Mutating a minibinder against a Roseivirga YceI-like protein

The target is a lipid/polyisoprenoid-binding YceI-like domain-containing protein from Roseivirga sp. 4D4, possibly just one domain of it. The site is a patch of beta strands and the loops beside them.

Target sequence: MFLLNIQALAQKSYKSKAGLLIAKAENDYVITSHSFKRVTVSLDYDKAEVEIRFMPEASVEDSTFFRDEPIELKASLSIPSIKTQPHPDQRFFTRGKLHYKNKTYTLHGTGELKHHPGGETYTCTLMLQLKLSKSESLLLPGIGQVIEFLLHQTVLDRDF

Starting minibinder, 85 residues: QSKLTKKIKRKVKRKLRELVKADEKDEDEDEFWEKLDEIMEIMKELPPDDEALEYFEKVFDRLMKLRDVFFEDFDDDFDDFDDDD

In silico complex, binder last:
Amino acid sequence: MFLLNIQALAQKSYKSKAGLLIAKAENDYVITSHSFKRVTVSLDYDKAEVEIRFMPEASVEDSTFFRDEPIELKASLSIPSIKTQPHPDQRFFTRGKLHYKNKTYTLHGTGELKHHPGGETYTCTLMLQLKLSKSESLLLPGIGQVIEFLLHQTVLDRDF
Amino acid sequence: QSKLTKKIKRKVKRKLRELVKADEKDEDEDEFWEKLDEIMEIMKELPPDDEALEYFEKVFDRLMKLRDVFFEDFDDDFDDFDDDD
């Protein structure tokens, strides 16, 4: 029994204790950057999917008005089936769906994934750059018209 | 190099040529991403070895260049800087 479970545990799921997510917004031809707090990042290696959950920055202090509208960003990664071997980096294309207030927005971009070689560490570092198409309009309160999300190099620990 | 690997590389090369032609016809942004996704799905059929990873990096670099051409590196329209009324 446990030997079969050991095979299932070799497939990796990774989570961050803290993620650094940045939105770039363009309002009246001015580009600004906005960081988010309490960002949860998970990576499912079997599905080649990243899930990022966060709250809009403007809603952090107002518990009665904006706090109940989480943003969920799910992204599929174009990673080859080469898994778990240490590599200097592993670049990929990605396509994401962002869900906010019953609307869905499509994002496309690139990213990098590093696995830390050697030792007993079960960590990887993830970076994403995801852009909205020019035809889509994502307006976040207190931020404005978002054009791009950046997940800065985020250390992910293996989640058993 | 296996016959399967050579077959997959030919499929990818053909799809890359199709993507170049799509750019010349000014197909929309969604069409570019759809064709890119097709290329990536074909790449998943490669055996997981160092040769396949090296080939993936070559294809990735080619697609990055095609994306840059497709998404308006030539749309540095000076109107964006002069139309602040």

The site's strands include target residues 76–77, 90–95 and 108–110, and its loops include Ser78, Pro80, His87 and Ser133. The binder faced them with its second and third helices. Each round mutated the best design so far, called the parent sequence. All structures and binding outcomes here were computed, and none was measured.

Round 1 tried M64F, and predicted binding suffered. Binder Met64, in helix 3, had rested against target Phe93 and Thr110. The variant could not be placed reliably, so I can only infer that a rigid ring fitted less well than a flexible methionine. The starting design remained the parent.

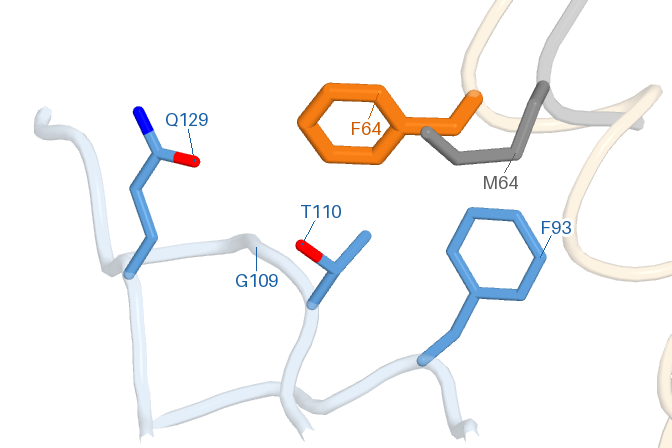
M64F laid onto the earlier design's pose near target Phe93 and Thr110, with the old side chain gray, the new one orange and target residues blue. Here and below, any dashes link polar atoms that lie close in one sampled model; only those that persist from model to model count as bonds in the text.

Round 2 brought E29S/D37F, both in helix 2, a pair that improved modelled binding. Binder Asp37 had formed a salt bridge with target Arg95, whereas Phe37 lay across Phe93, Thr94 and Arg95. Binder Glu29 had met target Ser133, while Ser29 only grazed Lys134. The pose shifted, adding a hydrogen bond from binder Asp30 to target Ser133 and a contact from binder Trp33 to target Gly109. An aromatic ring plausibly suits a surface made of another ring and an arginine's long stem, though this round did not separate the mutations. Both were carried forward.

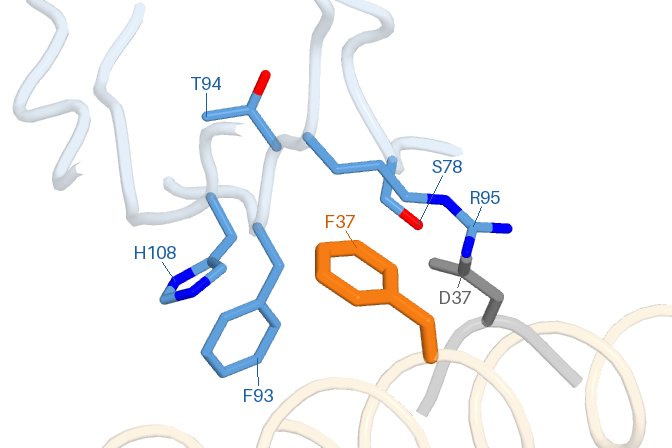
D37F with target Phe93, Thr94 and Arg95.

In round 3, L36F/F74W came out far behind the parent sequence in predicted binding. Binder Leu36, in helix 2, had leaned on target Phe93, while loop residue Phe74 had no lasting contact. No dependable pose emerged. Both side chains grew, so crowding is possible, but neither can be blamed individually. The pair was dropped.

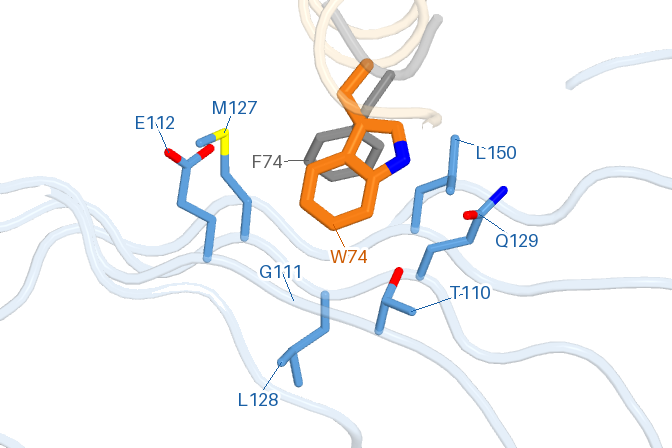
F74W with target Thr110, Met127 and Gln129.

Round 4 introduced D28E/D82V, and the computed hold on the target was looser. Binder loop residue Asp28 had brushed target Lys131 and Lys134, and Glu28 brushed only Lys134. Position 82, also in a loop, made no persistent contact either way. Such marginal changes do not explain the loss. The parent sequence stayed.

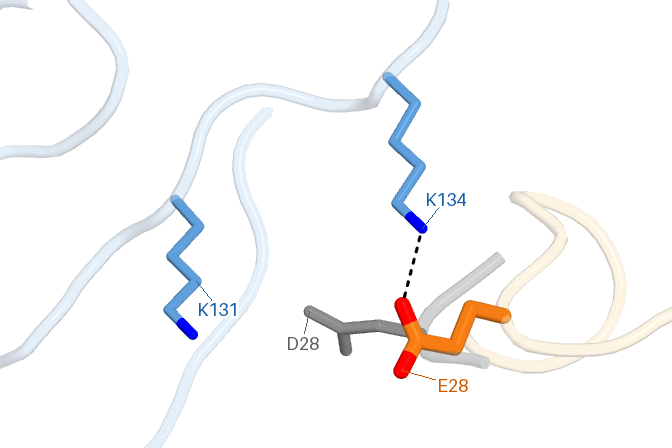
D28E with target Lys131 and Lys134.

With F37E in round 5, predicted affinity was far lower. Binder Phe37 had covered target Phe93, Thr94 and Arg95, and the glutamate variant had no trustworthy pose. An acid might seem the natural partner for Arg95, but this single mutation suggests that covering the surface with a ring mattered more than matching its charge. Phe37 was retained.

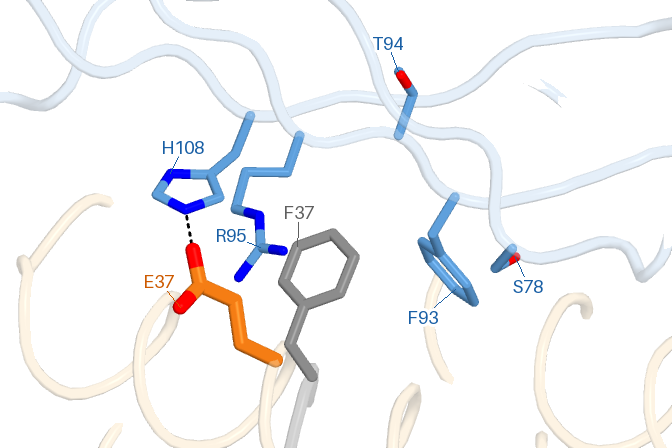
F37E with target Phe93, Thr94 and Arg95.

Round 6 tested D30S/F81I, and modelled binding suffered. Binder Asp30, in helix 2, had hydrogen-bonded to target Ser133 and Ser135, whereas the shorter, uncharged Ser30 just skimmed His108. Loop position 81 had no regular contact before or after. The lost hydrogen bonds are the likelier cause, although the mutations were not tested apart. Neither was kept.

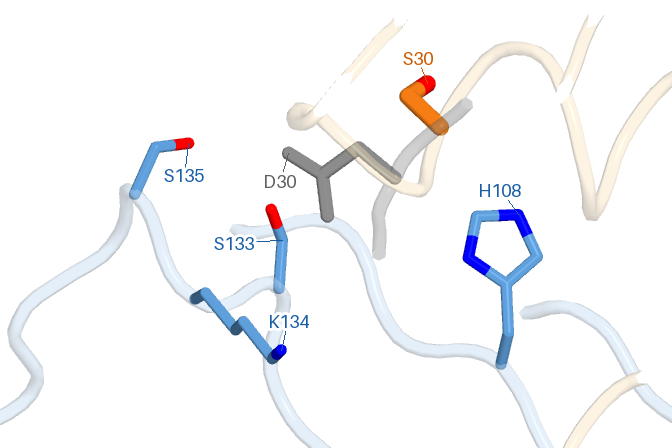
D30S with target His108, Ser133 and Ser135.

Round 7 combined E57N/F60Y/R67F in helix 3, which improved predicted binding. Binder Glu57 had by then no stable contact, but Asn57 lay against target Arg91 and hydrogen-bonded to the backbone of Asp89 and Arg91, a job that suits a small amide. Binder Tyr60 kept the phenylalanine's contacts with target Arg91, Phe92 and Phe93 and added Thr110. Binder Arg67 had grazed target Phe93, while Phe67 found no steady partner.

Elsewhere, binder Asp30 traded its hydrogen bond to target Ser133 for contact with His108, binder Glu34 hydrogen-bonded to that histidine, and binder Leu53 met target His87. The credit cannot be divided, and all three mutations entered the parent sequence.

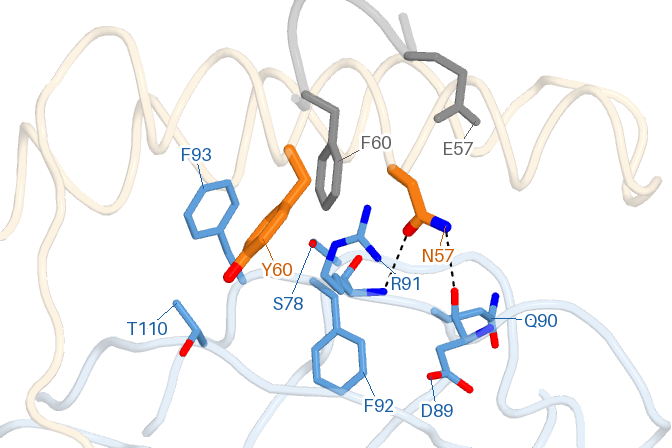
F60Y and E57N with target Asp89, Arg91, Phe92, Phe93 and Thr110.

In round 8, L36A came out ahead of the parent sequence in the prediction. Binder Ala36 still touched target Phe93, as the leucine had. Binder Asp30 regained its hydrogen bond to target Ser133, Trp33 reached target Thr110, and Glu34 settled against target His108, while binder Phe71 left target Gly109, Thr110 and Gln129. Trimming the side chain may have let helix 2 seat better. Ala36 was carried forward.

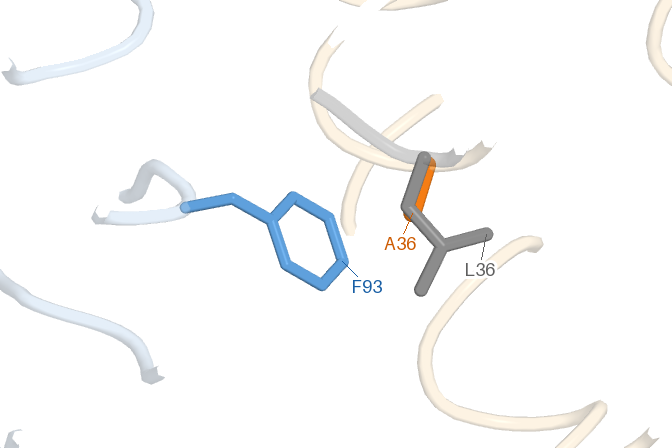
L36A with target Phe93.

Round 9 made S29A/K44N in helix 2, and the modelled hold was firmer. Binder position 29 had no lasting contact as either residue. Binder Lys44 had lain along target Ser78, Ile79 and Pro80, hydrogen-bonding to the Ile79 backbone, and Asn44 kept only the packing with Ile79 and Pro80. The contacts do not account for the gain, though alanine generally favors a helix more than serine does. Both mutations were kept.

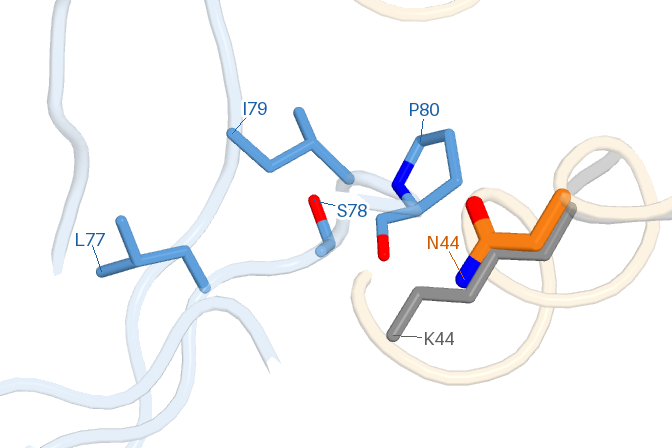
K44N with target Ser78, Ile79 and Pro80.

Once E34M/F37E went in for round 10, computed affinity was far lower. Binder Glu34, in helix 2, had made a salt bridge with target Arg95 and a hydrogen bond with His108, which methionine cannot reproduce. Binder Phe37 had by now spread over target Ser76, Leu77 and Ser78 as well as residues 93–95. The variant's placement was uncertain. F37E alone had already done comparable damage, so this says little about Met34. The parent sequence was unchanged.

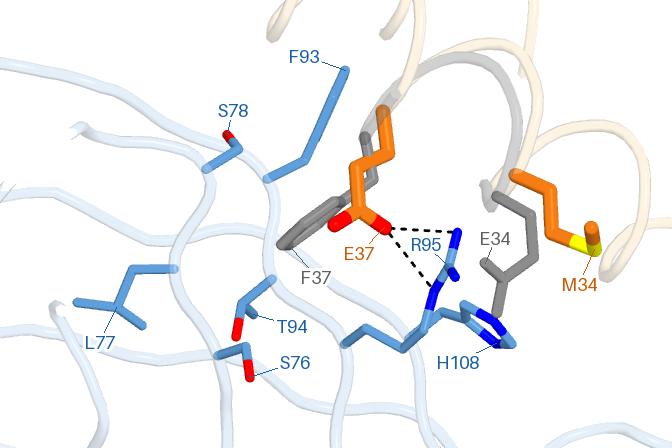
F37E and E34M with target Ser76, Phe93, Arg95 and His108.

Round 11 tried E34N/F37I, and predicted binding suffered severely, again without a reliable pose. At binder position 34, asparagine removed the charge that had paired with target Arg95. At position 37, isoleucine remained hydrophobic but lacked the flat face that had spanned two target strands. Either could have mattered, and both were discarded.

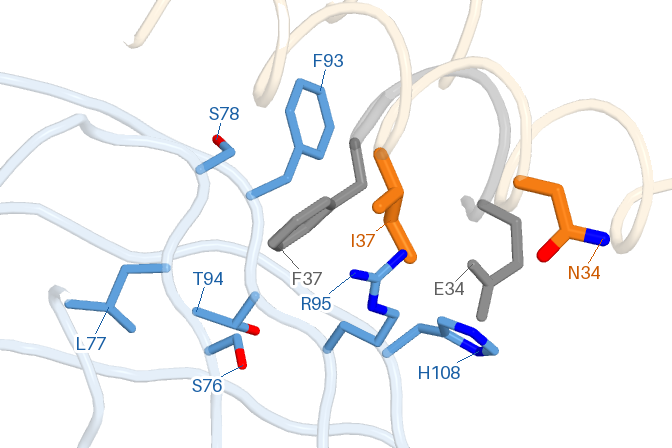
F37I and E34N laid onto the earlier design's pose near target Phe93, Arg95 and His108.

Round 12 introduced F37Y/L53A/L63P, which greatly impaired modelled binding and left no credible pose. Tyrosine added a hydroxyl to the binder's closely surrounded ring at 37. In helix 3, alanine shortened Leu53, which had contacted target His87, Pro88 and Gln90, and proline replaced Leu63, a neighbor of target Phe93. Proline tends to break helices and could be explanation enough, so the tyrosine cannot be judged here. None was kept.

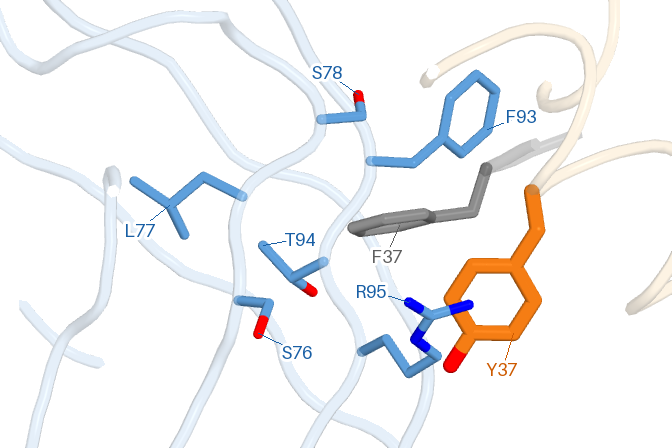
F37Y laid onto the earlier design's pose near target Ser76, Ser78, Phe93 and Arg95.

In round 13, F56Q came out ahead of the parent sequence in computed binding. Binder Phe56, in helix 3, had rested on target Ile79 and Pro80. Gln56 gave that up and only brushed target Gln90, while binder Asp50 gained contact with target Pro88. Perhaps removing the ring let the start of the helix settle toward that loop, though the contacts leave this open. Gln56 joined the parent sequence.

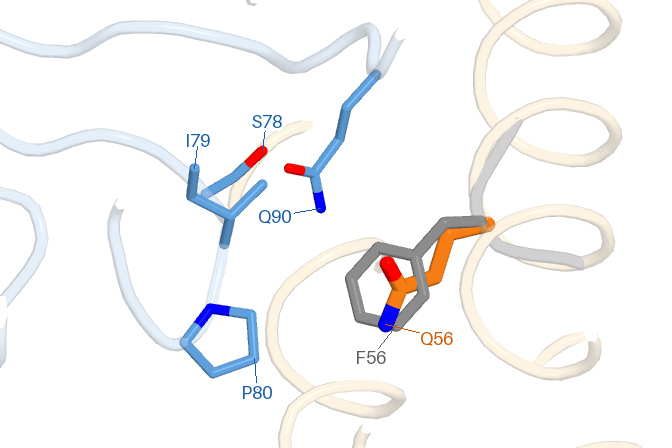
F56Q with target Ile79, Pro80 and Gln90.

Round 14 tested A36I/F74H, and the predicted hold was neither appreciably firmer nor looser. Binder Ile36 touched target Phe93 just as alanine had, position 74 still had no lasting partner, and binder Glu34 lost its packing against target His108. Position 36 could evidently take more than a methyl group, at least in this pairing. The parent sequence stayed.

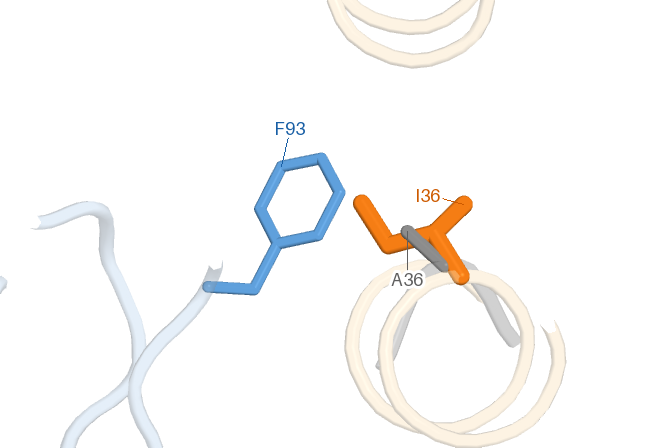
A36I with target Phe93.

With E34N alone in round 15, predicted affinity was essentially unchanged. Binder Asn34 merely grazed target Arg95 and His108, giving up the glutamate's salt bridge and hydrogen bond. Those bonds apparently added little, perhaps because water competes well for such polar groups. This also points to F37I as the main problem in round 11, although the parent sequence had since changed. Glu34 was retained.

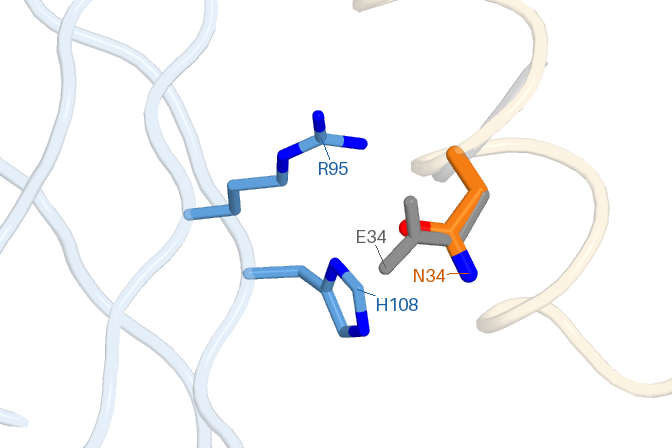
E34N with target Arg95 and His108.

The best design overall was the one from round 13, carrying E29A/L36A/D37F/K44N/F56Q/E57N/F60Y/R67F. Its predicted binding was far better than the starting design's, and its interface was modelled with confidence.

Final sequence: QSKLTKKIKRKVKRKLRELVKADEKDEDADEFWEKAFEIMEIMNELPPDDEALEYQNKVYDRLMKLFDVFFEDFDDDFDDFDDDD

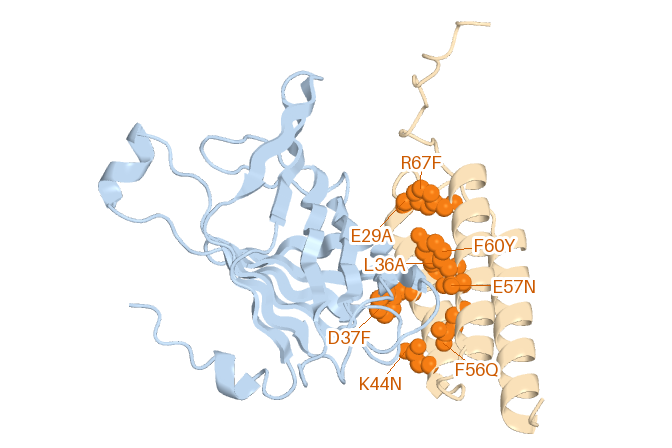
The whole final complex, with the target pale blue, the binder pale orange and side chains that differ from the start shown as orange spheres.

The predictions favor a binder that surrounds target Phe93 with nonpolar and aromatic side chains, here Trp33, Ala36, Phe37, Met40, Tyr60, Leu63 and Met64. The clearest preferences were phenylalanine at 37, methionine over phenylalanine at 64, and alanine over leucine at 36. Around that core, the favored design used binder Asp30 to hydrogen-bond to target Ser133, Asn57 to reach the backbone of Asp89 and Arg91, and Asp61 to pair with Arg91. Binder Asn44 met target Ile79 and Pro80, and Leu53 met His87 and Pro88. Position 56 did better with glutamine than phenylalanine, while the salt bridge from position 34 appeared dispensable.

The predictions argue against an acid at binder position 37, and probably against isoleucine there. On weaker evidence from combined mutations, they also discourage a ring at 36, serine at 30 and proline within helix 3.